# Side-chain swaps in a nanobody designed against initiation factor IF-1

The target is bacterial translation initiation factor IF-1: MQKRDEIEIEGKVIDVLPNTLFRVEIEKSLDVPELVGRVILCHISGKMRMHYIRLLEGDRVRAEMSPKYDLDKGRITFRLK

The starting binder is a nanobody of 120 residues: QLQLVESGGGLVQPGGSLRLSCEASGFTFSTAAMAWYRQAPGKQRELVAFIFASGIIFYADSVKGRFTISRDNAKNTVYLQMNSLRPEDTAIYYCAKVDLLRRGGYNIYWGKGTPVTVSS

Structure prediction before any mutation:
């Protein structure tokens, strides 16, 4: 049963863009497997921005997305190792 | 050729219920993400409910708890059960197929719409 307003995905930063935007290729999406392999445009969370987290191409990240906001956009919440 | 044919709209009193149906053809329905949008006069078209091929569902905050989206892959049909209807739900309701593109972006394919009016 659906319990969340957002989909959690894991992916790889493939492009670092101006204005703290990043293209992320989705590598793992347990609830919505049809998303794997797609590229979404992400910004970083306010919490990550407040802690001056910097992301580079190749970094792996956790992000959240939802069709109720933008269909191809997400918010990076965590840098993975 | 892709077609989306909505039905079930109409005039209903506040507190009433309607069930919308959308029959789809011209594409592989079972692997498609589907949605209902609505457009009130003078407003932009807005998402009402979204269902992935996997069955994961999202609702606009304004309809959560009152509306239920579902799909029947055997019938190539997506439904919207609308309960506890309010005058602010008055709009043209559109069935939509949503293609998420591999390199980012998306395409939305629209039905012709079915009008819903909620008034005393």

The site on IF-1 spans the N-terminal segment from Gln2 to Ile7, the stretch from Asp31 to Val39, and the loop from Ser66 to Asp72, each mixing nonpolar and charged side chains. The binder meets it through CDR2, CDR3 and a few framework residues. Numbering is sequential along each chain and follows no antibody scheme.

All structures and outcomes here are predictions, and none rests on measurement. Each trial makes one swap in the running best.

## Phenylalanine in place of Ile56

In CDR2, Ile56 rests against the target's Asp31 and Val32. With phenylalanine here, predicted binding improves. The ring keeps both partners and reaches Gln2 and Ile7 of the target. Bridging two segments of the site probably outweighs the packing lost by the binder's Phe50 and Phe58. The swap is carried forward.

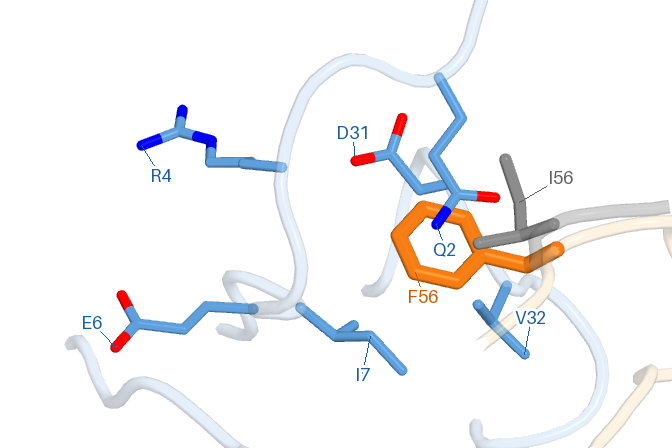
Phenylalanine (orange) in place of Ile56 (gray), with target residues including Gln2, Ile7, Asp31 and Val32 in blue. Dashes in these pictures mark polar contacts in a single prediction; the description keeps to bonds found in a majority of the models.

## Lysine in place of Arg103

Arg103 of CDR3 only grazes the target's Val39. In summary, lysine is predicted to be a neutral change. It makes the same glancing contact, which suggests that the shape of this cation matters little. Arginine stays.

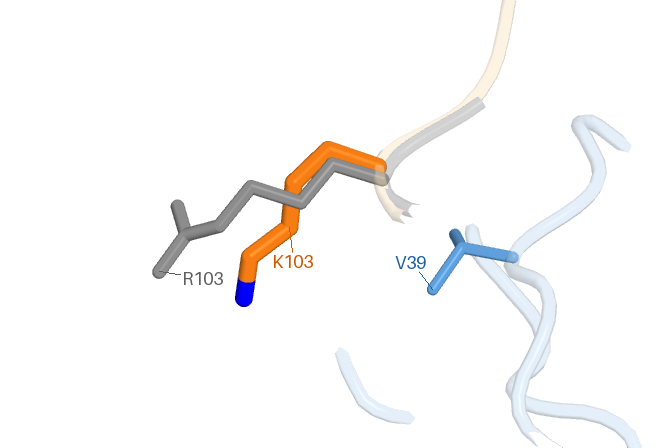
Lysine in place of Arg103, beside target Val39.

## Aspartate in place of Phe58

Phe58 of CDR2 lies against the target's Asp5, Ile7, Pro67 and Lys68. Per the model, aspartate here probably enhances recognition of the target. It still touches Pro67 and Lys68, and forms hydrogen bonds to target Ser66 and the Lys68 backbone, while the binder's Leu47, Phe50 and Phe56 gain packing. A small acceptor seems to suit this loop and let its neighbours settle closer. This variant becomes the running best.

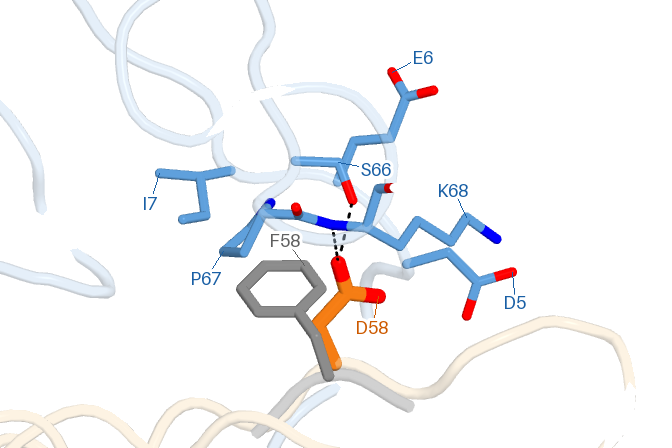
Aspartate in place of Phe58, with target Asp5, Ile7, Ser66, Pro67 and Lys68.

## Threonine in place of Ile57

Ile57 of CDR2 forms a hydrogen bond to the target's Gln2 through its backbone. In the threonine variant, predicted recognition is about the same. Threonine keeps that bond and adds one from its side chain to Gln2, which may do little more than replace a bond to water. Isoleucine is retained.

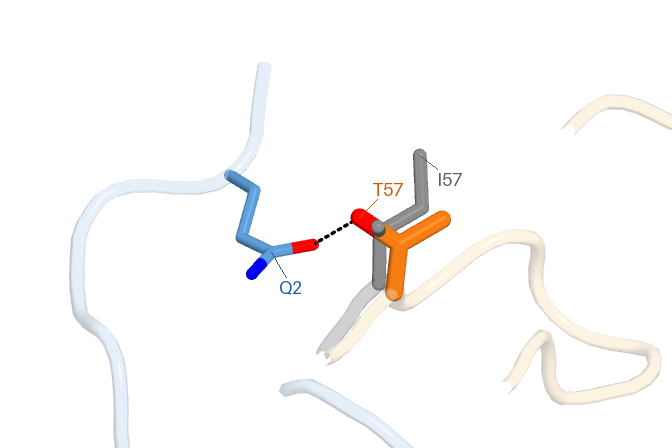
Threonine in place of Ile57, beside target Gln2.

## Leucine in place of Arg102

Arg102 of CDR3 forms a salt bridge with the target's Glu25, lies against Gly37 and pairs backbone to backbone with Val39. The leucine variant's computed binding is weaker than that of the running best. The Gly37 and Val39 contacts survive, so the missing salt bridge is the likely cost. The swap is dropped.

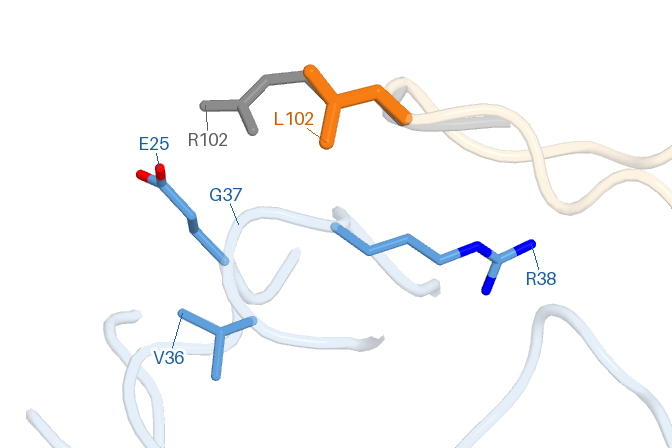
Leucine in place of Arg102, with target Glu25, Gly37 and Arg38.

## Glutamate in place of Leu100

Leu100 of CDR3 leans on the target's Arg38. Glutamate at this position is expected to lower affinity sharply. The variant cannot be placed reliably on the target, so its contacts are unknown. Although a nearby arginine might seem to invite an acid, the position probably calls for nonpolar packing. Leucine stays.

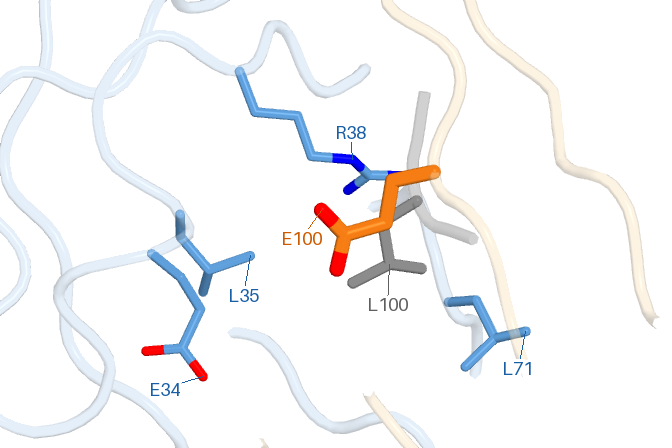
Glutamate in place of Leu100, laid onto the earlier design's pose, with target Glu34, Leu35, Arg38 and Leu71.

## Threonine in place of Arg102

This trial returns to the binder's Arg102 and its contacts with target Glu25, Gly37 and Val39. In summary, threonine is a large predicted setback. It merely brushes Gly37 to Val39, losing both the salt bridge and the backbone bond, and the binder's Leu47 and Phe50 leave target Pro67. Branching next to the backbone may disturb the pairing that leucine preserves. The swap is discarded.

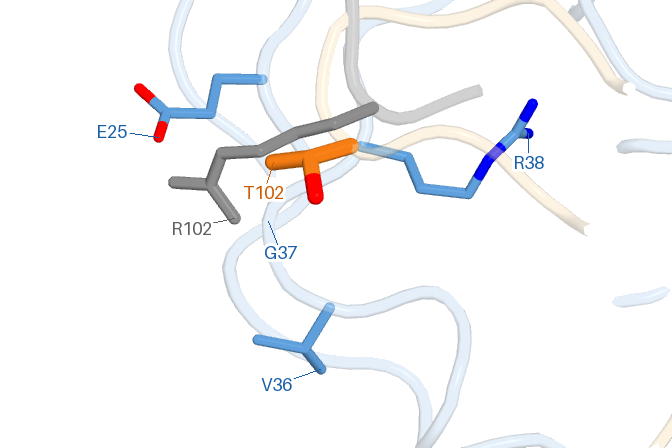
Threonine in place of Arg102, with target Glu25, Gly37 and Arg38.

## Serine in place of Arg102

Serine now replaces the same binder arginine, the partner of target Glu25, Gly37 and Val39. Per the model, this probably impairs recognition. Of those contacts, only the backbone bond to Val39 remains. Serine and leucine both keep it and both cost less than threonine, suggesting that the bond and the salt bridge contribute separately. Arginine remains.

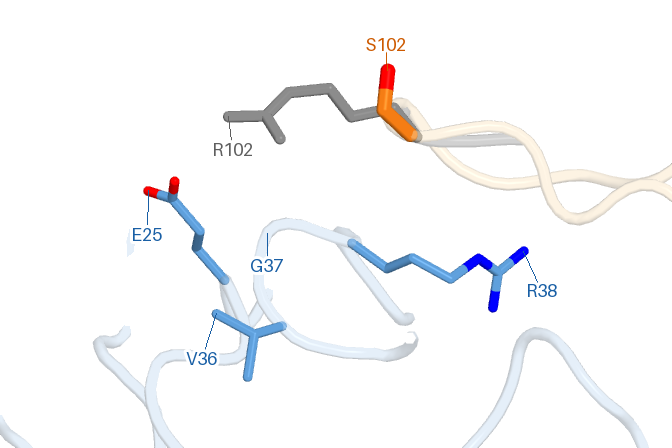
Serine in place of Arg102, with target Glu25, Gly37 and Arg38.

## Glutamate in place of Phe56

The binder's Phe56 now covers the target's Gln2, Glu6, Ile7, Asp31 and Val32. In the glutamate variant, modelled recognition is far poorer. Glutamate still meets Asp31 and Val32 but loses the N-terminal segment and brings a negative charge close to Asp31. Lost packing and repulsion probably both contribute. Phenylalanine is kept.

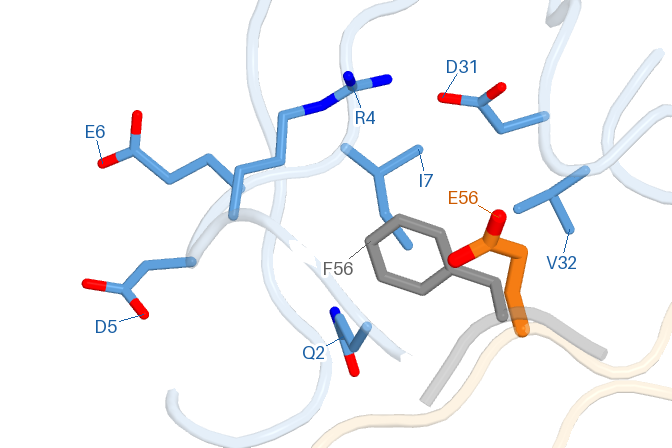
Glutamate in place of Phe56, with target Gln2, Glu6, Ile7, Asp31 and Val32.

## Glutamine in place of Tyr106

Tyr106 of CDR3 sits against the target's Leu71 and Asp72. The glutamine variant's predicted binding is much weaker than that of the running best. Glutamine scarcely reaches Leu71, and the binder's Leu47, Phe50 and Phe56 lose contacts, although its Leu100 and Arg103 gain some. A flexible amide apparently cannot supply the flat surface of a ring. The swap is not kept.

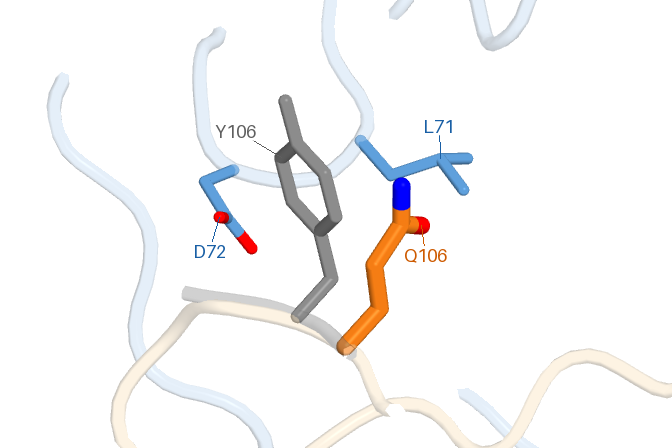
Glutamine in place of Tyr106, with target Leu71 and Asp72.

## Isoleucine in place of Phe52

Phe52 of CDR2 touches the target's Ile7, Val32, Glu34 and Pro67, linking all three parts of the site. Isoleucine here is expected to lower affinity greatly. No dependable model of the complex emerges. Since isoleucine is also hydrophobic, the ring's size and shape are probably what matter. Phenylalanine stays.

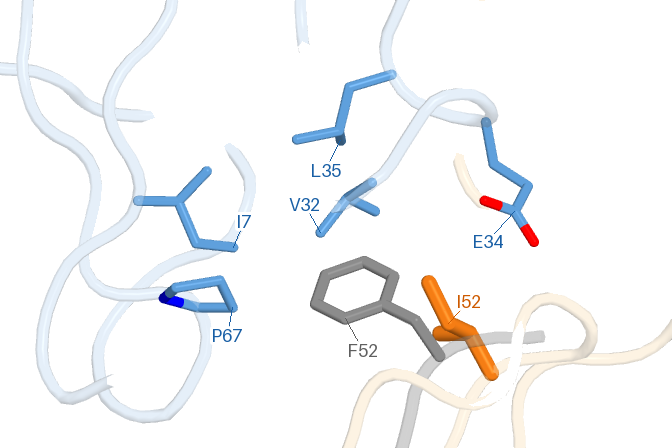
Isoleucine in place of Phe52, with target Ile7, Val32, Glu34, Leu35 and Pro67.

## Methionine in place of Ser54

Ser54 of CDR2 forms hydrogen bonds to the target's Glu34 through both backbone and hydroxyl, and also bonds to the backbone of target Asp31. Overall, methionine is a large predicted setback. It trades these bonds for contact with target Pro33, which seems poor compensation for a close polar network. Serine is retained.

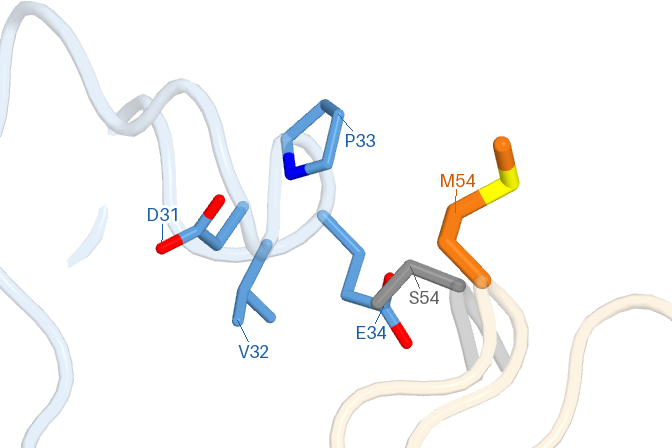
Methionine in place of Ser54, with target Asp31, Val32, Pro33 and Glu34.

## Valine in place of Phe52

The binder's Phe52, set among target Ile7, Val32, Glu34 and Pro67, is next exchanged for valine. Per the model, this probably impairs recognition severely. As with isoleucine, the binder's placement is too uncertain for contacts to be read. Both results suggest that a smaller, branched side chain cannot fill the ring's space. The running best is unchanged.

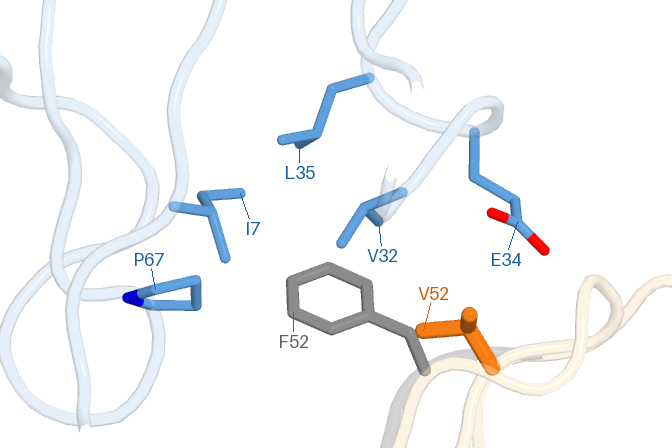
Valine in place of Phe52, with target Ile7, Val32, Glu34, Leu35 and Pro67.

## Histidine in place of Tyr106

The binder's Tyr106 still rests on target Leu71 and Asp72. In the histidine variant, predicted recognition is better. Histidine keeps both contacts and adds a hydrogen bond to Asp72. The binder's Val98 and Leu100 close on Leu71, while its Gly105 gives up a backbone bond to Asp72. Taken with the glutamine result, this suggests a preference for a compact ring that can also form a hydrogen bond. The swap is carried forward.

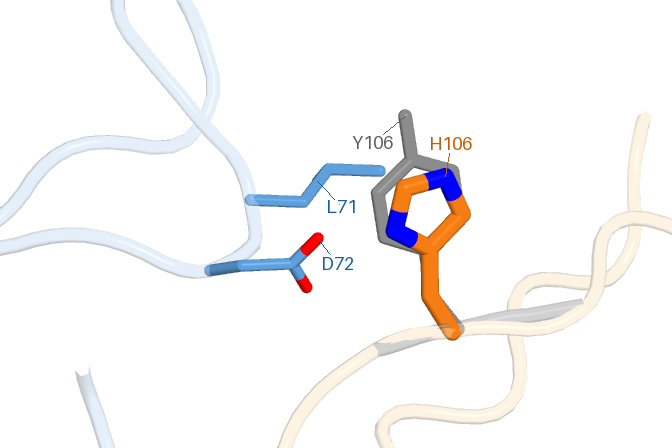
Histidine in place of Tyr106, with target Leu71 and Asp72.

## Asparagine in place of Phe56

The binder's Phe56 continues to span target Gln2, Glu6, Ile7, Asp31 and Val32. The asparagine variant's computed binding is far weaker than that of the running best. Asparagine holds only Val32, and the binder's Ile57 loses its backbone bond to Gln2. Because this neutral residue also fares badly, the earlier loss with glutamate is unlikely to reflect charge alone. Phenylalanine remains.

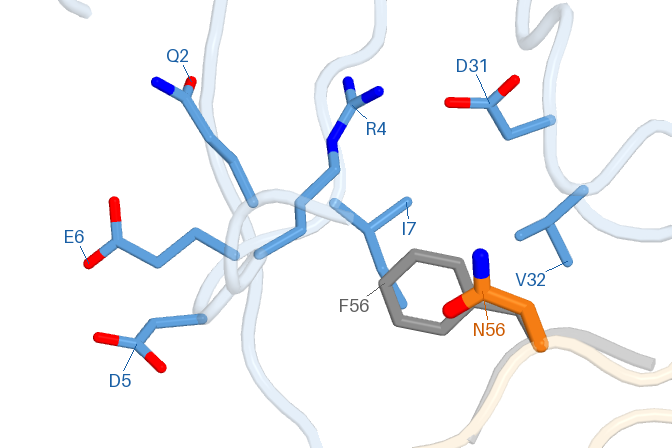
Asparagine in place of Phe56, with target Gln2, Glu6, Ile7, Asp31 and Val32.

## Leucine in place of Gly105

Gly105 of CDR3 now bonds through its backbone to the target's Arg38. Leucine here is expected to lower affinity. That bond persists, and the binder's Gly104 gains a backbone pairing with target Val39. However, the binder's Leu47, Asp58 and Val98 lose their contacts with target Pro67, Ser66 and Leu71, respectively. The added bulk may shift the binder away from that loop. Glycine stays.

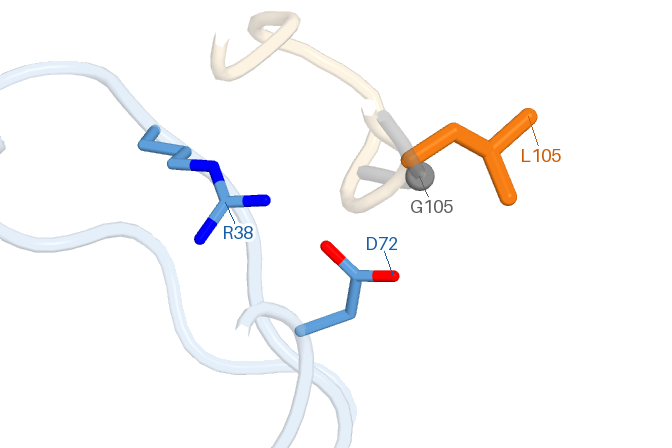
Leucine in place of Gly105, with target Arg38 and Asp72.

## Lysine in place of Arg103, alongside His106

With His106 present, the binder's Arg103 still only skims target Val39. In summary, lysine is again predicted to be neutral. Its contact with Val39 is equally faint, consistent with a peripheral position. The swap is not adopted.

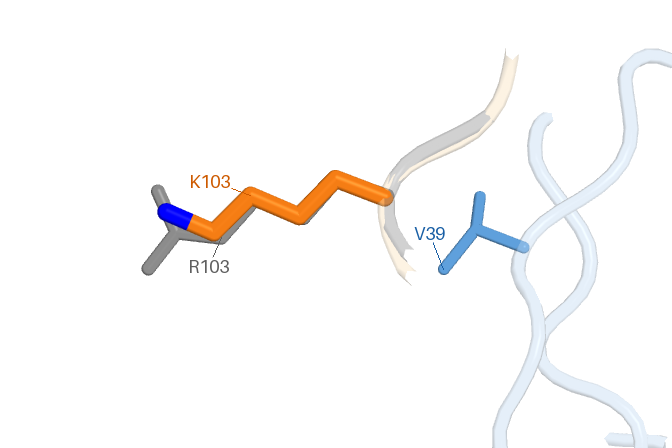
Lysine in place of Arg103, beside target Val39.

## Serine in place of Arg102, alongside His106

In the running best, Arg102 touches target Gly37 and pairs with the Val39 backbone, but no longer forms a salt bridge with Glu25. Per the model, serine probably leaves recognition intact. It keeps the backbone bond and loses the Gly37 contact. The contrast with the earlier serine trial plausibly arises because there is now no salt bridge to lose, so the cost of a swap can depend on the rest of the design. Arginine is retained.

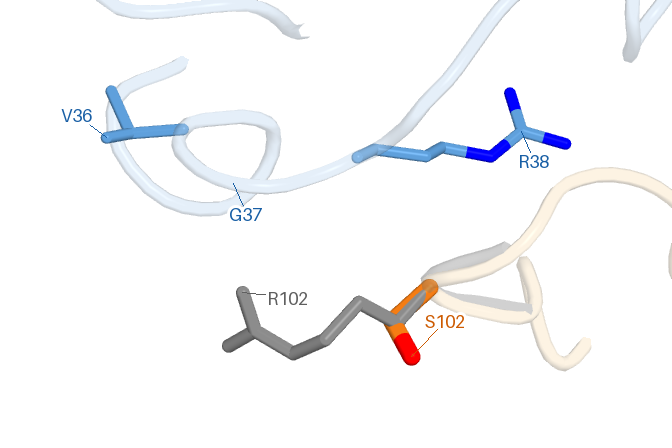
Serine in place of Arg102, with target Val36, Gly37 and Arg38.

## The final design and what the predictions favor

The best design overall has phenylalanine in place of Ile56, aspartate in place of Phe58 and histidine in place of Tyr106. It is predicted to bind far better than the starting nanobody, and its interface is modelled with confidence.

Its sequence is: QLQLVESGGGLVQPGGSLRLSCEASGFTFSTAAMAWYRQAPGKQRELVAFIFASGFIDYADSVKGRFTISRDNAKNTVYLQMNSLRPEDTAIYYCAKVDLLRRGGHNIYWGKGTPVTVSS

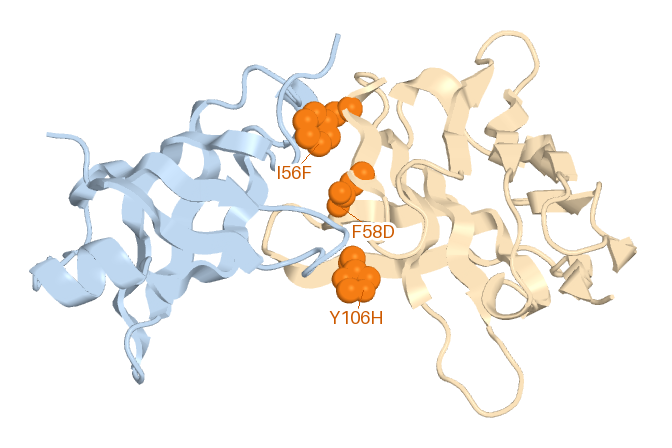
The final complex, with the target in pale blue, the binder in pale orange and the side chains that differ from the start as orange spheres.

In CDR2, the predictions favor large aromatic side chains at binder positions 52 and 56, both against the target's Ile7 and Val32. Beside them they favor small polar residues: serine at 54 for target Asp31 and Glu34, and aspartate at 58 for target Ser66 and the Lys68 backbone.

In CDR3, they favor nonpolar leucine at 100 against target Arg38 and Leu71, glycine at 105, and a hydrogen-bonding ring at 106 for target Leu71 and Asp72. Position 102 appears to need its backbone pairing with target Val39, with arginine helping when it reaches Glu25. Binder positions 57 and 103 tolerate the swaps tried without gaining from them.

The predictions disfavor smaller aliphatic residues at 52, polar or acidic residues at 56, an acid at 100, threonine at 102, bulky side chains at 54 or 105, and loss of the ring at 106.